User: How can a nanobody grip a site where charged side chains lie among small nonpolar patches and exposed backbone? The target is a DUF2282 domain-containing protein from Gammaproteobacteria.

Target sequence: MNLIKTAAAATLLIVSAGSFAAKPTSIVFKGNSETADGTPFAEYTVKCSNGKQMPLTAWDKRRKWCVGEASAENCEKKQIKAAKEACDAA

Starting nanobody: ELQLVESGGGLVQAGGSLTVSCAASGFGFSVFAYHWSRQAPGKERELVATITTRGSTYYADTVKGRFTISRDNAKNTLYLQMNSLKPEDTAMYYCARRKFEGSGGYYWGQGTQVTVSG

Folding the sequences together gives this model.
């Protein structure tokens, strides 16, 4: 937060993505499901510090965590890394 | 925050075709599944089609083979191509996305009217 008056307009370039990104505040299990072809997955909601709630999908007995509703893209081995990415997309 | 805005509805003759669109504003279009529903006067709202984040599609029996749902993630836009239209397809068409906030439910657009004459 720099130069308040017109400064937000004048100094808006300081952007450090990490400093302004929403952060996960909780990860909540919503339930188990499966794809049309029978592949099982688990649904989670990531609550983010900006008030947004983002879908997170776990595959392979929770060994793979992907951002999005029933998504197999943007995946991480660690839940918290996927949650951080979900909140960056918020 | 999230806004869903349908467009492309209109009057079309039976047997004709029409494409309706839904523009999604806000965040994360590509991370959600999207749905089309419709409601005819005096009837309950019915699910018409679903498209998942991976592009898999599902259709109500009443439209299967005639309607095609698609998405363009680069444009944050959902489409419904409607072919071989019948008078019973006359309805307000809504796009929808699941709420992940709170106890659930869906976000809905305001709808676009499709009227099939003949």
């Amino acid at each position: 937060m720099n130069l308040i008056k017109t400064a937000a307009a004048a100094t808006l370039l300081i952007v450090s993505a990490g400093s302004f990104a929403a952060k996960p505040t909780s990860i909540v299990f919503k339930g188990n499901s499966e794809t049309a072809d029978g592949t099982p997955f688990a649904e989670y909601t990531v609550k983010c510090s900006n008030g947004k709630q983002m879908p997170l999908t776990a595959w392979d007995k929770r060994r793979k965590w992907c951002v999005g509703e029933a998504s197999a893209e943007n995946c991480e081995k660690k839940q918290i890394k996927a949650a951080k990415e979900a909140c960056d997309a918020a | 925050e999230l806004q869903l805005v349908e467009s492309g509805g209109g009057l079309v003759q039976a047997g004709g075709s029409l494409t309706v669109s839904c523009a999604a504003s806000g965040f994360g279009f590509s991370v959600f599944a999207y749905h089309w529903s419709r409601q005819a006067p005096g009837k309950e709202r019915e699910l018409v089609a679903t498209i998942t984040t991976r592009g898999s599609t599902y259709y109500a029996d009443t439209v299967k083979g005639r309607f095609t749902i698609s998405r363009d993630n680069a444009k944050n836009t959902l489409y419904l191509q409607m072919n071989s239209l019948k008078p019973e397809d006359t309805a307000m068409y809504y796009c929808a996305r699941r709420k992940f906030e709170g106890s659930g439910g869906y976000y809905w657009g305001q709808g676009t009217q499709v009227t099939v004459s003949g």

Model: It has to cover those patches while giving partners to the polar groups it takes out of water. The starting design, our first reference, does this with its three binding loops, CDR1 to CDR3. All structures and binding effects described here are predicted, not measured. Numbering runs sequentially along each chain, without an antibody scheme.

User: What does p.Ala33Asn do in CDR1?

Model: It is expected to enhance affinity, and becomes the reference. Asn33 keeps alanine's backbone hydrogen bond to target Glu69 and also rests against that residue, so the gain may come from a fuller fit.

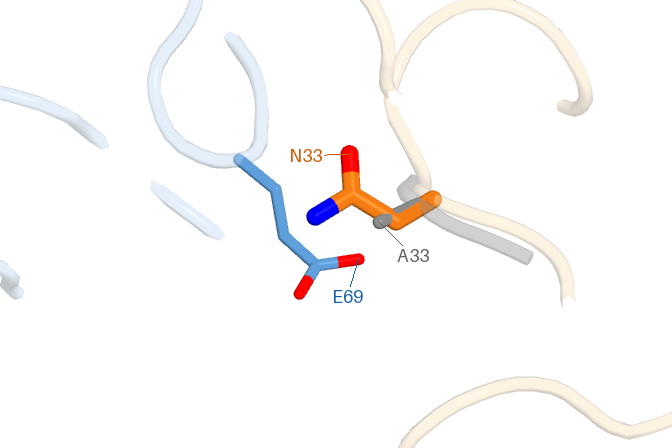
The p.Ala33Asn mutation beside target Glu69, with the old side chain gray, the new one orange and the target blue. In every panel, a dashed line is a polar contact in that particular model; only those that persist from model to model count as bonds in the text.

User: And p.Thr53His, in CDR2?

Model: This mutant is predicted to bind much more weakly. Thr53 lies against target Glu69 and hydrogen-bonds to its backbone, whereas histidine meets target Gly68 and Ser71. Binder Val31 and Arg98 also lose their bonds to Glu69, suggesting that the ring disturbs how this target loop is held.

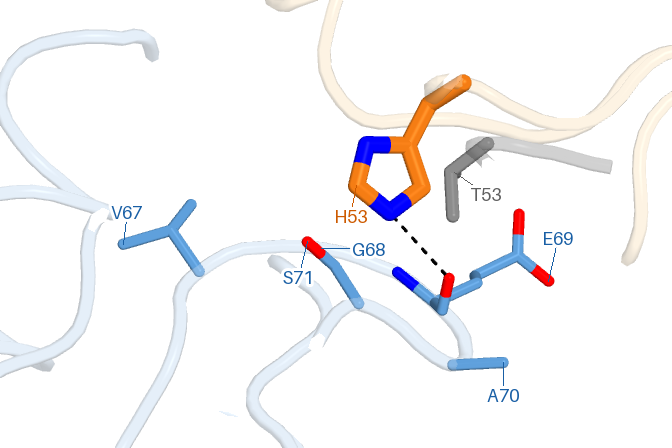
The p.Thr53His mutation with target residues Val67 through Ser71.

User: What about p.Asn33His?

Model: Predicted affinity is essentially unchanged, so Asn33 stays. Histidine makes the same backbone bond and packing contact with target Glu69, and either side chain seems able to fill this space.

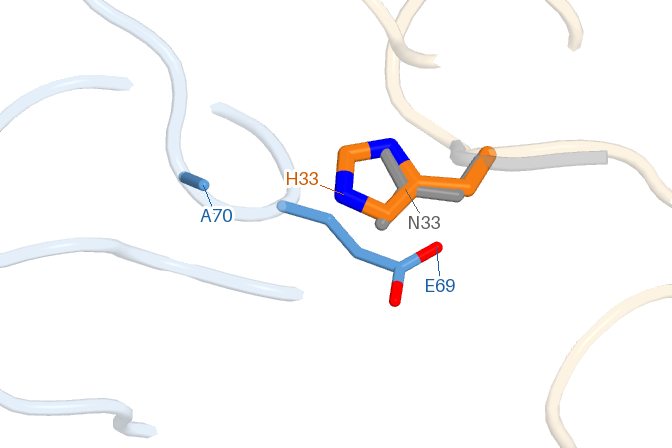
The p.Asn33His mutation near target Glu69 and Ala70.

User: How does p.Glu101His fare in CDR3?

Model: It is expected to reduce affinity sharply. Both residues lie against target Gln53, so the contacts do not explain the drop. Losing a negative charge near target lysines is one possibility.

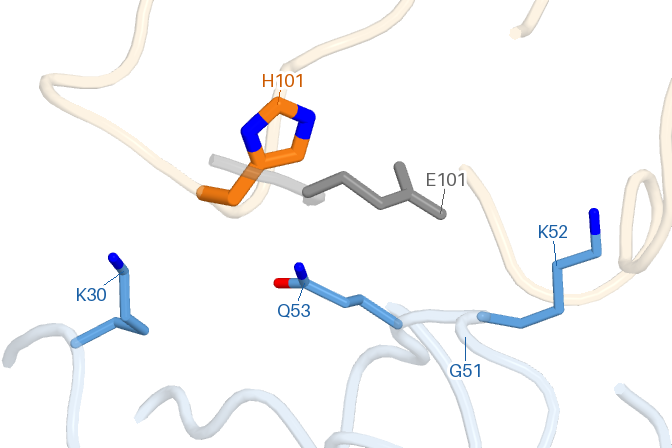
The p.Glu101His mutation with target Lys30, Lys52 and Gln53.

User: What follows from p.Tyr58Phe in CDR2?

Model: It is expected neither to help nor to hurt, and Tyr58 remains. Tyrosine touches target Ala36, while phenylalanine has no lasting contact, which suggests that this touch contributes little.

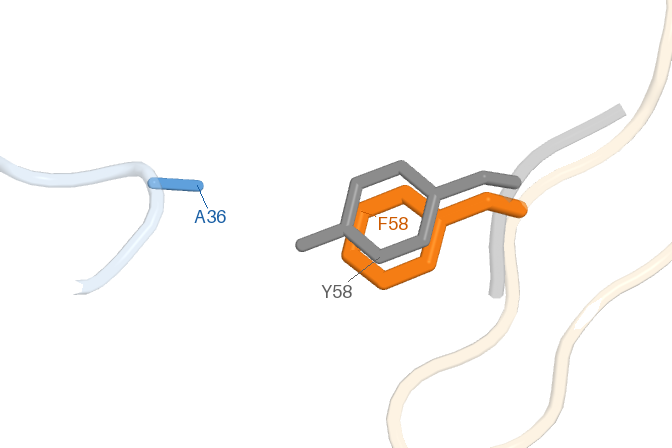
The p.Tyr58Phe mutation and target Ala36.

User: And p.Val31Lys in CDR1?

Model: It is predicted to destabilize the complex severely. Val31 fits against target Pro55 and Gly68, and its backbone bonds to that of Glu69. The mutant cannot be placed reliably, but a long, charged chain probably suits this compact spot poorly.

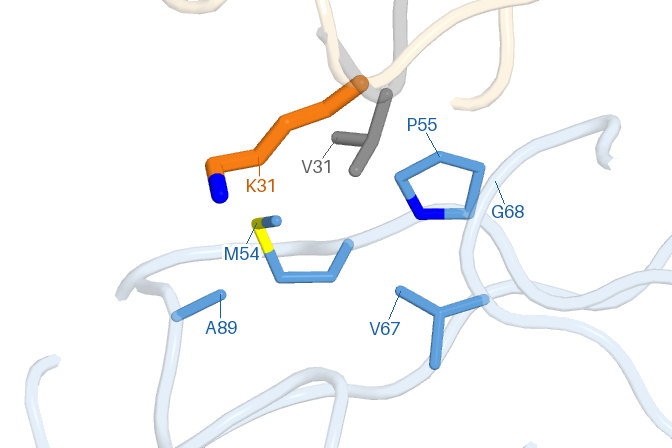
The p.Val31Lys mutation among target Met54, Pro55, Val67 and Gly68.

User: In the same loop, what does p.Phe27Tyr do?

Model: It is predicted to strengthen binding, and joins Asn33 in the reference. Phe27 touches target Ala90, whereas tyrosine lies along target Lys52, Gln53 and Met54 and hydrogen-bonds to the Gln53 backbone. The backbones of binder Lys99 and Phe100 also gain bonds to target Lys30 and Thr45, respectively. The hydroxyl may anchor the ring and help CDR3 settle.

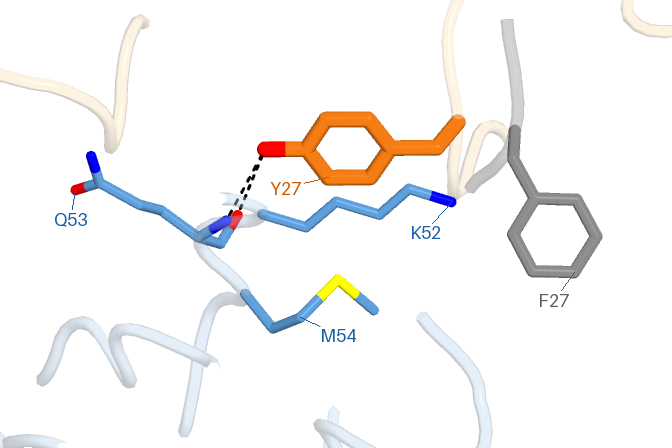
The p.Phe27Tyr mutation by target Lys52, Gln53 and Met54, with the old binder laid onto the new pose.

User: And the same exchange in CDR3, p.Phe100Tyr?

Model: That is predicted to weaken binding greatly. Phe100 contacts target Lys30, Pro55 and Glu69. Tyrosine hydrogen-bonds to Glu69 but gives up the Lys30 contact and the backbone bond to target Thr45. Binder Arg98 loses its salt bridge to Glu69, so the hydroxyl may compete for that carboxylate.

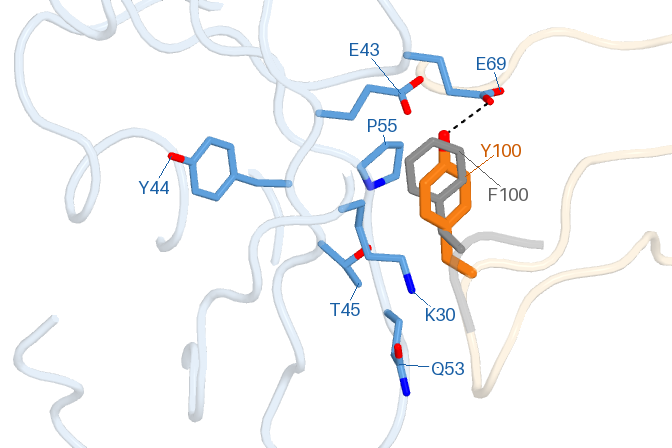
The p.Phe100Tyr mutation with target Lys30, Thr45, Pro55 and Glu69.

User: What happens with p.Phe32Ser in CDR1?

Model: It is expected to hurt badly. The ring of Phe32 covers target Pro55, while serine only grazes target Glu69. The binder shifts and CDR3 loses its contacts with target Lys30, so the ring probably helps position the wider interface.

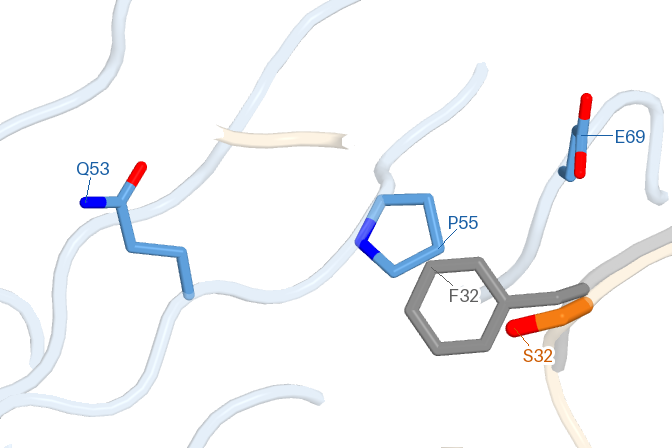
The p.Phe32Ser mutation near target Gln53, Pro55 and Glu69.

User: How about p.Tyr27Ser?

Model: This mutant is predicted to bind more weakly. Serine hydrogen-bonds to target Lys52 and the backbones of Ala89 and Ala90, but the ring's packing along the strand disappears, as do the CDR3 backbone bonds to target Lys30 and Thr45. The new polar contacts apparently cannot compensate.

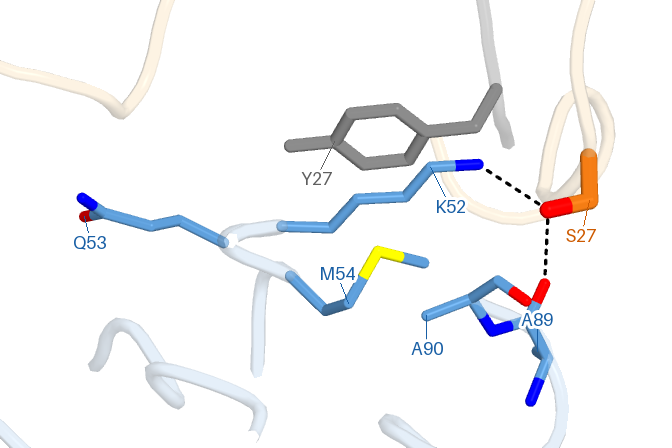
The p.Tyr27Ser mutation with target Lys52 through Met54, Ala89 and Ala90.

User: What does p.Thr53Ser do?

Model: It is expected to reduce affinity substantially. Serine keeps a hydroxyl but only skims the target loop from Gly68 to Ser71, without threonine's packing or hydrogen bond. Since histidine also fares poorly, threonine's compact, branched shape may be what fits.

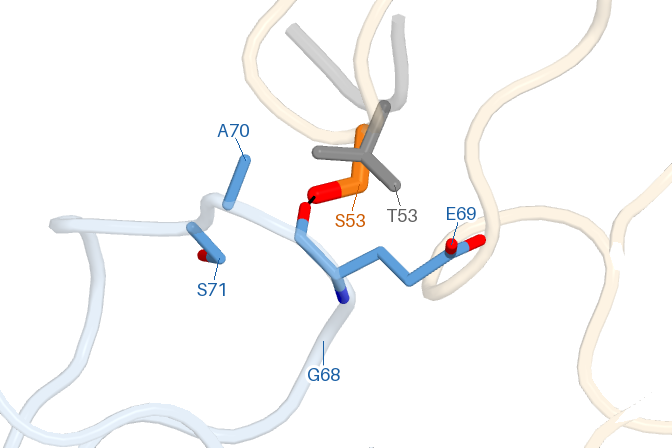
The p.Thr53Ser mutation beside target residues Gly68 through Ser71.

User: And p.Tyr58Trp?

Model: Predicted binding stays about level, and the reference keeps Tyr58. Like phenylalanine, tryptophan loses the touch on target Ala36 and finds no steady replacement, so this position looks peripheral.

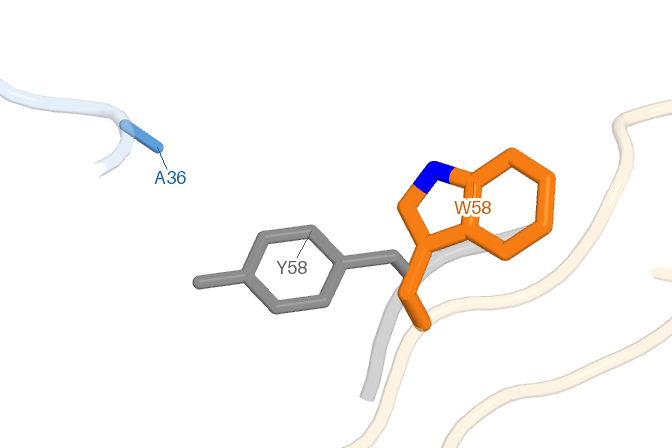
The p.Tyr58Trp mutation and target Ala36.

User: What is the effect of p.Phe100Asp?

Model: It is predicted to destabilize the complex greatly. Aspartate keeps the backbone bond to target Thr45 and leans on that residue, but no longer covers target Lys30, Pro55 or Glu69. Lost ring surface and a negative charge near target glutamates could both contribute.

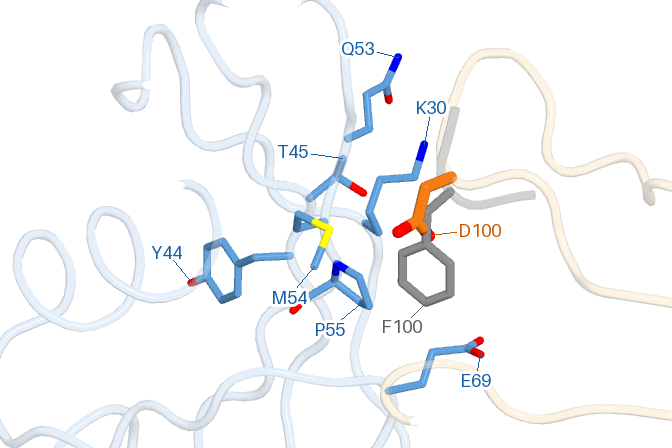
The p.Phe100Asp mutation among target Lys30, Thr45, Pro55 and Glu69.

User: Also in CDR3, what about p.Arg98Asn?

Model: This mutant is predicted to bind far more weakly. Arg98 forms salt bridges with target Glu43 and Glu69, while the short, neutral asparagine scarcely reaches Glu69. Pairing those acids seems to outweigh arginine's closeness to the positive target Lys30.

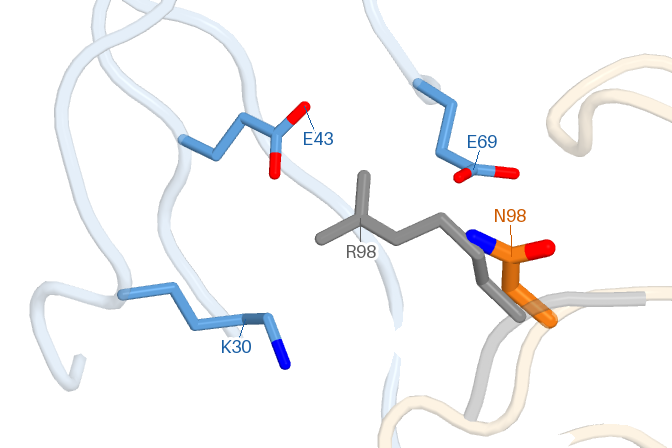
The p.Arg98Asn mutation with target Lys30, Glu43 and Glu69.

User: And p.Arg54Ser in CDR2?

Model: It is predicted to stabilize the complex, and enters the reference alongside Tyr27 and Asn33. Arginine rests on target Ala72, whereas serine just brushes target Glu73, and binder Thr53 loses its bond to the target Glu69 backbone. These contacts do not account for the gain.

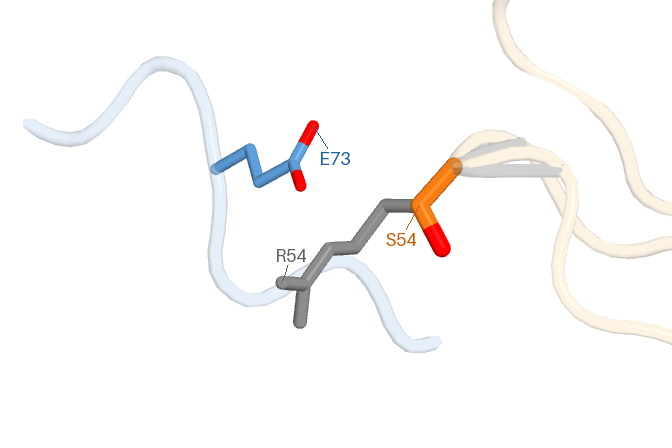
The p.Arg54Ser mutation near target Glu73, with the old binder laid onto the new pose.

User: How does p.Phe100Asn fare?

Model: It is expected to hurt severely. No dependable binding geometry emerges, so its contacts are unknown. Taken with tyrosine and aspartate, it suggests that the surface formed by target Lys30, Pro55 and Glu69 prefers a wholly nonpolar ring.

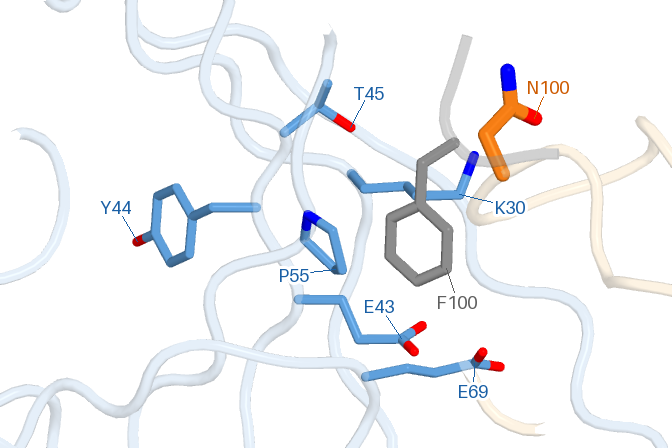
The p.Phe100Asn mutant laid onto the earlier design's pose, near target Lys30, Thr45, Pro55 and Glu69.

User: What about p.Phe32Tyr?

Model: It is predicted to weaken binding sharply. Either ring sits on target Pro55, but binder Lys99 loses its backbone bond to target Lys30. The hydroxyl may nudge CDR3, though the contacts hardly explain so large an effect.

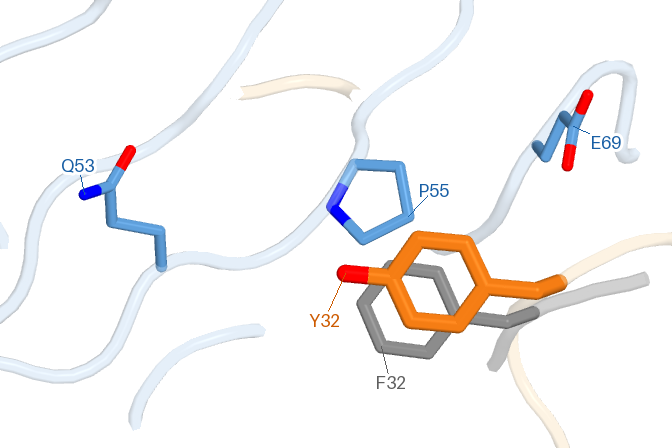
The p.Phe32Tyr mutation with target Gln53, Pro55 and Glu69.

User: Which design comes out best overall?

Model: The p.Phe27Tyr/p.Ala33Asn/p.Arg54Ser mutant, which is predicted to bind far more tightly than the start and has a confidently modelled interface.

Its sequence: ELQLVESGGGLVQAGGSLTVSCAASGYGFSVFNYHWSRQAPGKERELVATITTSGSTYYADTVKGRFTISRDNAKNTLYLQMNSLKPEDTAMYYCARRKFEGSGGYYWGQGTQVTVSG

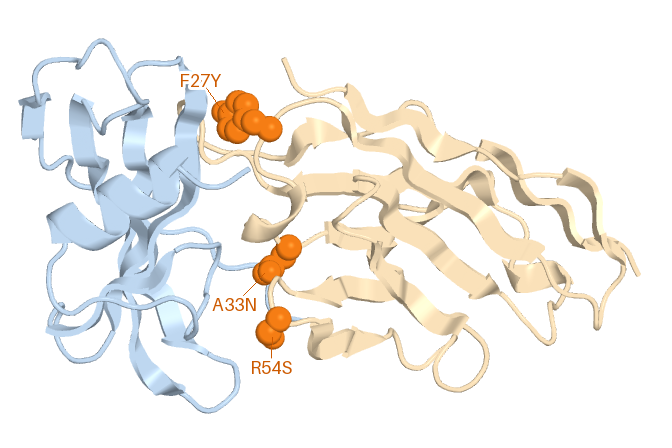
The whole complex, with the target pale blue, the binder pale orange and the p.Phe27Tyr/p.Ala33Asn/p.Arg54Ser side chains as orange spheres.

User: So what does this target want from a binder?

Model: The predictions favor nonpolar cover for target Pro55, supplied by binder Val31, Phe32 and Phe100, and a long, positive side chain, binder Arg98, to pair with target Glu43 and Glu69. They also favor tyrosine at binder position 27, to pack along a strand and bond to its backbone, and asparagine or histidine at 33, against target Glu69. Elsewhere on the binder they prefer the branched Thr53 and, for less clear reasons, Glu101 and Ser54, while position 58 accepts each aromatic residue tried.

They argue against lysine at 31, histidine at 53 or 101, serine at 53, asparagine at 98, and small polar replacements for the rings at 27, 32 and 100. A ring hydroxyl has to be judged by its surroundings: it is expected to help at 27, where it finds a backbone partner, and to hurt at 32 and 100.